How can a protein hold on to a site where aromatic rings sit among charged side chains? The site considered here, on bacterial 5-formyltetrahydrofolate cyclo-ligase, asks a nanobody to cover nonpolar surface while accommodating polar groups that are costly to remove from water. All the structures and binding effects described here are computed predictions, not laboratory measurements.

The target sequence is: MDEMTDKREIRKRIMTIRNAMPTEAIAAKSREIVRRLMELREIREASTLMVFLNFGSEVVTDGLIEWGWAAGNRIVVPLCHPESREMTPCLIDSFNELETGHYGIREPKADQPRVVTPGEIDAVLVPAVAFDRRGYRVGYGGGYYDRFLPKAPRAARIGAVFACQIVPEVPTGLYDAKAQRIVTEEGIIVPADERRLPV

The starting nanobody is: QVQLVESGGGLVQAGGTLKLSCAASGSTFNIIHMAWYRQAPGKQRELVASINSEGIIKYADSVKGRFTISKDNAENTLYLRMNSLKPEDTAVYYCKAAVLLDRSAAEYWGQGTQVTVSS

Structure prediction before any mutation:
Amino acid sequence: MDEMTDKREIRKRIMTIRNAMPTEAIAAKSREIVRRLMELREIREASTLMVFLNFGSEVVTDGLIEWGWAAGNRIVVPLCHPESREMTPCLIDSFNELETGHYGIREPKADQPRVVTPGEIDAVLVPAVAFDRRGYRVGYGGGYYDRFLPKAPRAARIGAVFACQIVPEVPTGLYDAKAQRIVTEEGIIVPADERRLPV
Amino acid sequence: QVQLVESGGGLVQAGGTLKLSCAASGSTFNIIHMAWYRQAPGKQRELVASINSEGIIKYADSVKGRFTISKDNAENTLYLRMNSLKPEDTAVYYCKAAVLLDRSAAEYWGQGTQVTVSS
């Protein structure tokens, strides 16, 4: 079974589980994830933080965004370009700078986006369908983060998913980028090669 | 990629019934919206009925009470049951799916199926 078939099976299984979660459970688990994110050193020390705008049954990120503004962080959200499958990181200072598309997806208003250079980003919150404990992910199949993350090489890559989205093993290619932290409502996963302690 | 294949069209007398099917294949796990559209000769394509991932259904006023949209999630198939068909329902009927690709939706269309209602 090839890599594409394995990822498709993981996506189907995990999305069925996540989409079955009640709204109240999503909200409660998201609050716990946000609480853990606010305690994470890579988040607390970030001046410029890139955060995804949740959709559907995803982790709700609004609380992290509001905390970041209150803490004086620059909050950056993705503006997607479907033709190229690229993301432009855009600074926002309020939710009023967003527009809601036909399908309920929020994004920065495209007429005058406040573009941030990817190299300025200190941490990126990475969405996924699944992560394994090594830090590898199965995305939604658009390749947006796979194209974006190499442009922000110094940014800490932090996965934010529910515990039900953690799988034993993700099919990987040689050059797949991995998360350095994965935060769930049950705890923080630190992949083995990211567990460097002070010497 | 999602592929959509419509079937079930044909010729029917006024007052008759047809059931359209739209089979979705490929990366269907993240379909967030599906819809039927129709386009009569010389007219713009118009929404007939839609269903989102929460099961919220919308109908065009011209078909309310006569048409029923439904989705079989296990088979990834969208249906349109059309009752009490009228000559003005004659059109090519298209299936559309919106797929969430990370932070944006991509739209996919079927090839269409012809419905012809004779008076």

Numbering is sequential along each chain and follows no antibody convention. At the start, the binder's CDR1 loop rests F29 against target R11, M15 and Y140, while CDR3 spans target Y103, F55, E58 and Y144. Every mutation is in the binder, and each trial is made from and compared with the best design so far.

Trial 1 changes A to M at position 98, and the design is predicted to bind much more weakly. This CDR3 alanine lies against target Y103, whereas the mutant cannot be placed reliably on the target. There may be too little room for methionine.

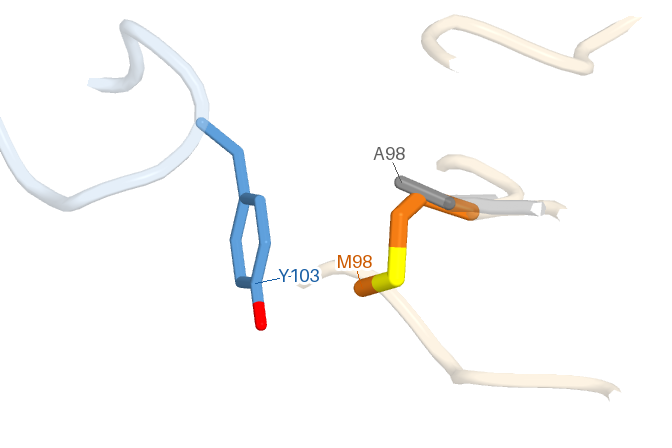
A to M at position 98 beside target Y103, with the old side chain gray, the new one orange and the target blue. In every panel, a dashed line is a polar contact in that particular model; the text counts only contacts that most of the models share.

Trial 2 changes N to V at position 30 and D to Q at position 102. The pair is predicted to bind far more weakly. Both original residues touch target Y140, and binder D102 also hydrogen-bonds to the backbone of target Y144. No dependable complex emerges, and neither mutation can be singled out.

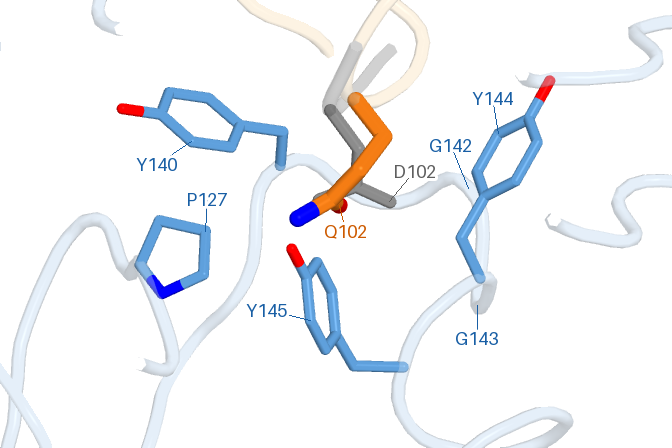
D to Q at position 102, near target Y140, Y144 and Y145.

With K to M at position 96 and D to L at position 102, trial 3 is predicted to bind more weakly. Methionine gives up lysine's hydrogen bond to target Y103. Leucine adds contact with target C80 and Y145 but loses the backbone bond to Y144. The extra packing may not repay the lost polar interactions.

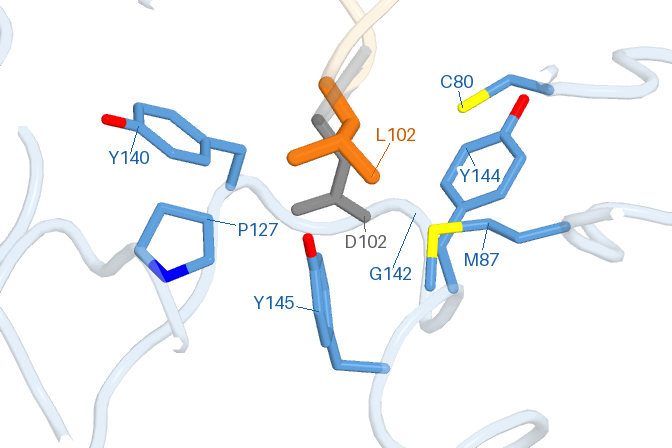
D to L at position 102, among target C80, Y140, Y144 and Y145.

Trial 4 combines D to E at position 102 with E to L at position 107, and is predicted to bind much more weakly. Leucine cannot reproduce glutamate's hydrogen bond to target Y103, and a longer acid may fit poorly beside target Y144. The mutant's placement is too uncertain to check either idea.

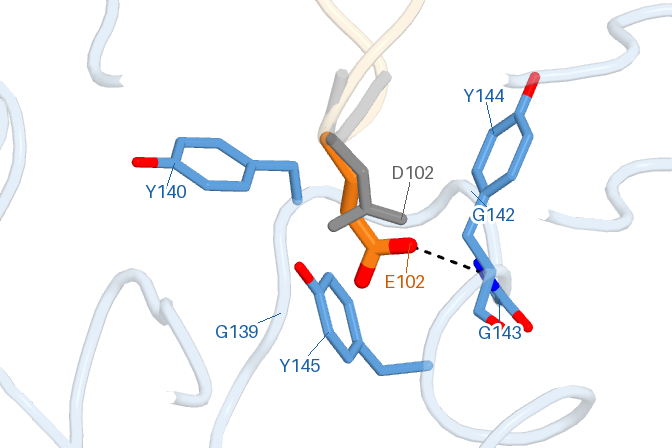
D to E at position 102, near target Y140, G142 and Y144.

In trial 5, G to D at position 26 and H to V at position 33 give a design predicted to bind far more weakly. In the starting CDR1, the glycine grazes target R8 and the histidine leans on target Y103. Without a credible model of the new complex, the cause stays unresolved.

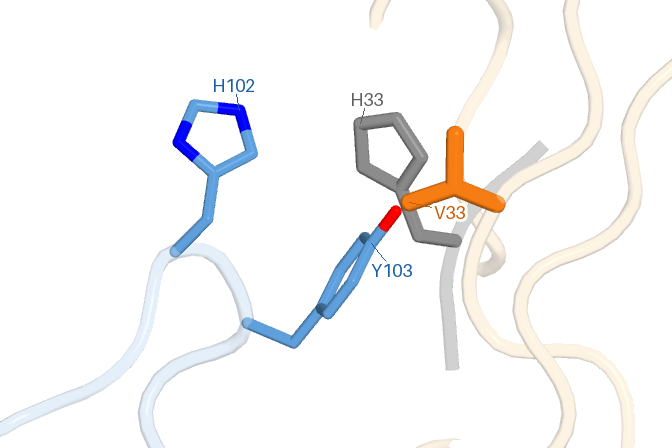
H to V at position 33, beside target H102 and Y103.

Trial 6 changes S to F at position 53 and R to G at position 103. It is predicted to bind more tightly and becomes the best design so far. In CDR2, phenylalanine reaches target F55 and G56, where serine has no stable contact. Glycine surrenders arginine's packing, its salt bridge to target E58 and its hydrogen bond to the target L53 backbone.

Nearby, binder L101 gains target Y144, while binder D102 gains target Y145 and loses its backbone hydrogen bond. The new ring, a resettled CDR3 or both could outweigh the losses.

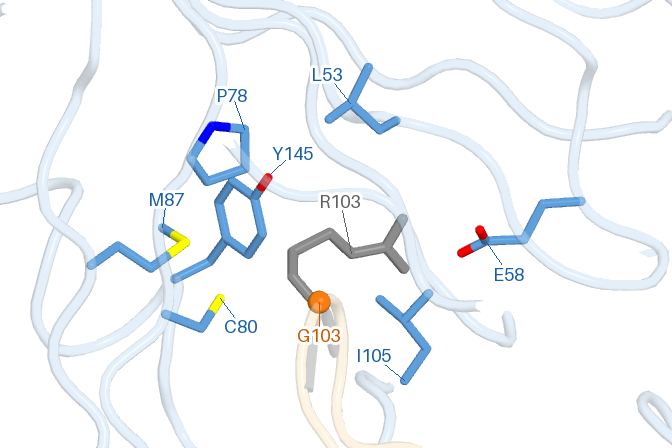
R to G at position 103, with target L53, E58, C80 and I105.

Trial 7 changes H to Y at position 33 and F to Y at position 53. The result is predicted to bind more tightly, so both mutations carry forward. Position 33 stays against target Y103, position 53 keeps target F55 but leaves G56, and binder L101 gains target Y140. These small shifts do not clearly explain the improvement.

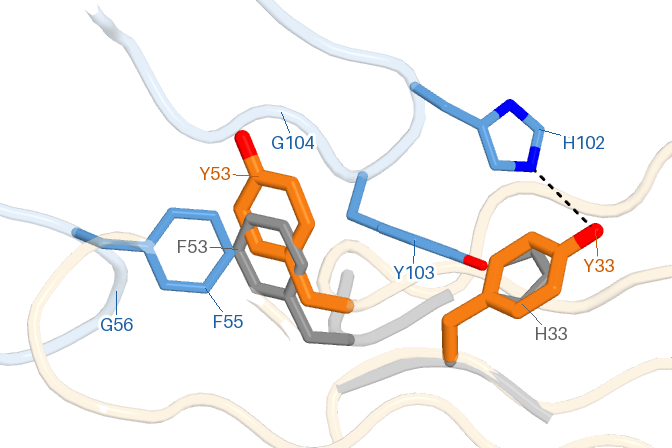
H to Y at position 33 and F to Y at position 53, with target F55, G56, H102 and Y103.

After Y to K at position 33, the trial 8 design is predicted to bind much more weakly. Lysine still touches target Y103, while binder I32 shifts from target I105 to Y103. A flexible, charged chain is probably a poor substitute for a flat ring here.

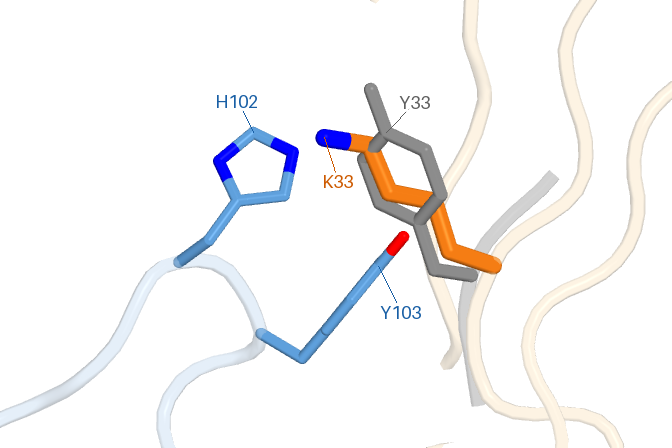
Y to K at position 33, beside target H102 and Y103.

Trial 9, with D to S at position 102 and G to V at position 103, is predicted to bind more weakly. Serine keeps target Y140 but loses Y144 and Y145. Valine reaches target P78, C80, M87 and Y144, where glycine makes little contact. Filling that space apparently fails to offset losses elsewhere in the loop.

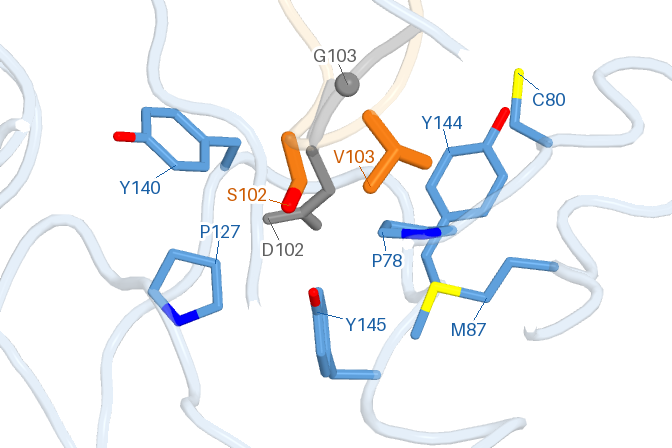
D to S at position 102 and G to V at position 103, among target C80, Y140, Y144 and Y145.

Trial 10 changes N to L at position 30 and S to N at position 104, and is predicted to bind more weakly. Leucine settles against target M15 and Y140, and the new asparagine retains a hydrogen bond to target Y144 while adding packing. However, binder F29 and L101 lose target Y140, and binder L100 loses target I105. Local gains seem to come at the neighbours' expense.

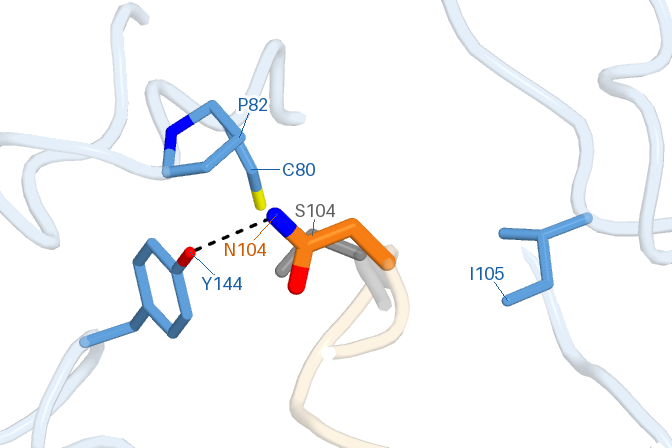
S to N at position 104, with target C80, P82, I105 and Y144.

For trial 11, F to R at position 29 accompanies S to H at position 104. This design is predicted to bind far more weakly. The original residues supply packing around target M15 and a hydrogen bond to target Y144, while the mutant has no trustworthy bound arrangement. Repulsion from target R11 and K12 is plausible, although the histidine may also contribute.

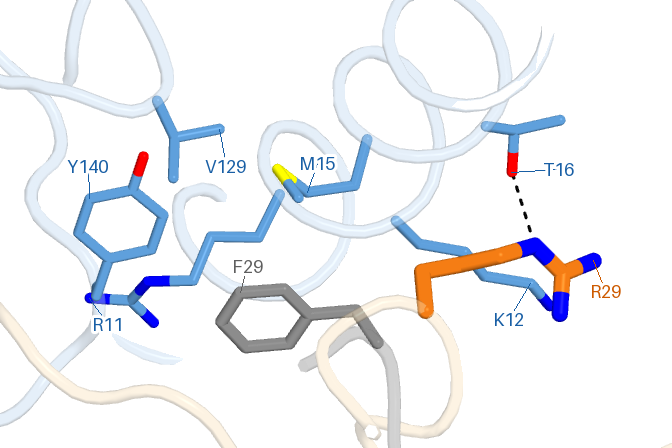
F to R at position 29, near target R11, K12, M15 and Y140.

Trial 12 changes L to F at position 100. The design is predicted to bind more tightly and becomes the best design so far. Phenylalanine keeps leucine's contacts with target F55 and I105 and extends to E58 and Y140. This mutation is tested alone, and its broader ring probably fills the space between the target's aromatic residues better.

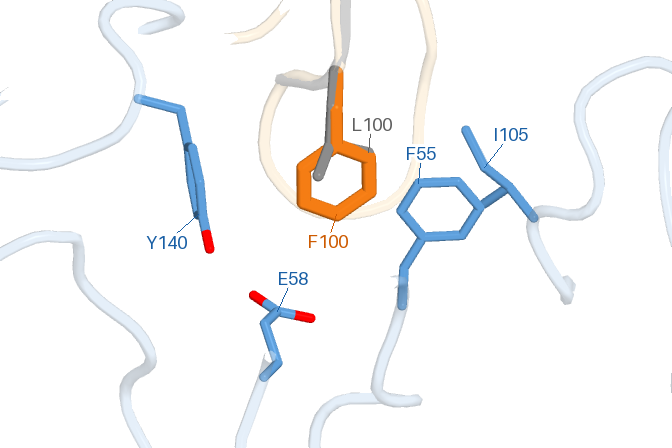
L to F at position 100, among target F55, E58, I105 and Y140.

With F to L at position 29 and E to D at position 107, trial 13 is predicted to bind more weakly. Leucine keeps target M15 but trades R11 and Y140 for K12 and T16. Aspartate still hydrogen-bonds to target Y103 without packing against it, and binder Y33 loses a hydrogen bond to target H102. Either smaller side chain may lack the necessary reach.

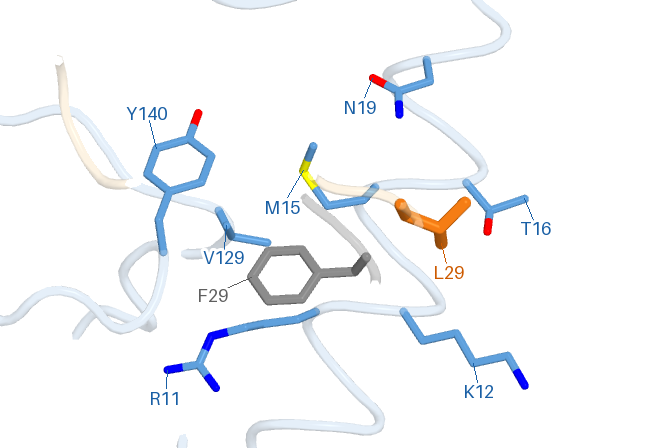
F to L at position 29, near target R11, K12, M15, T16 and Y140.

Trial 14 makes one mutation, E to F at position 107, and is predicted to bind much more weakly. The ring touches target Y103 but cannot supply glutamate's hydrogen bond. Binder A105 also loses that tyrosine, and binder Y33 loses target H102, suggesting that the polar link helps align this whole patch.

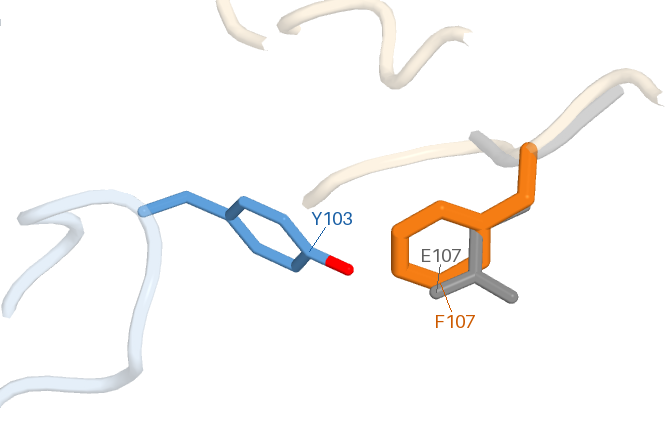
E to F at position 107, beside target Y103.

In trial 15, F to R at position 100 and G to R at position 103 yield a design predicted to bind far more weakly. Both arginines form salt bridges with target E58, but binder R100 approaches the positive target R18, and binder L101 loses target Y140 and Y144. Crowded charge and disturbed packing may outweigh the bridges.

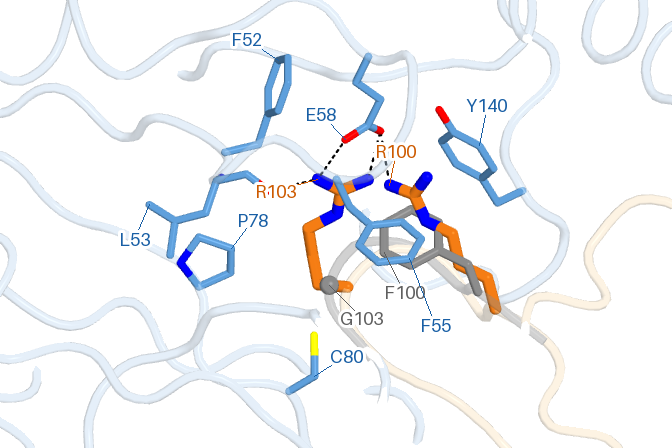
F to R at position 100 and G to R at position 103, with target F55, E58, C80 and Y140.

The best design overall comes from trial 12 and is predicted to bind far more tightly than the start, with a confidently modelled interface. It carries H to Y at position 33, S to Y at position 53, L to F at position 100 and R to G at position 103.

Its sequence is: QVQLVESGGGLVQAGGTLKLSCAASGSTFNIIYMAWYRQAPGKQRELVASINYEGIIKYADSVKGRFTISKDNAENTLYLRMNSLKPEDTAVYYCKAAVFLDGSAAEYWGQGTQVTVSS

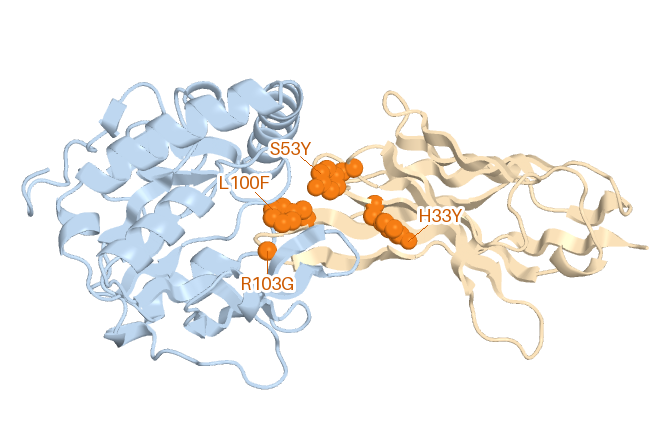
The final complex, with the target pale blue, the binder pale orange and side chains that differ from the start as orange spheres.

For this target, the predictions favor aromatic binder residues: F29 against target R11, M15 and Y140, Y33 against target H102 and Y103, Y53 against target F55, and F100 between target F55 and Y140. Around target Y103, they favor a small residue at binder position 98 and hydrogen-bonding partners at 96 and 107. Binder L101, D102 and S104 cover the region around target Y144, with glycine at 103. Single mutations support the choices at 33, 98, 100 and 107, while the rest depend on paired mutations or modelled contacts.

The predictions argue against bulk at 98, lysine at 33, a nonpolar residue at 107 and arginines together at 100 and 103. They also disfavor extra contacts bought at the cost of the binder's existing hold on the target's tyrosines.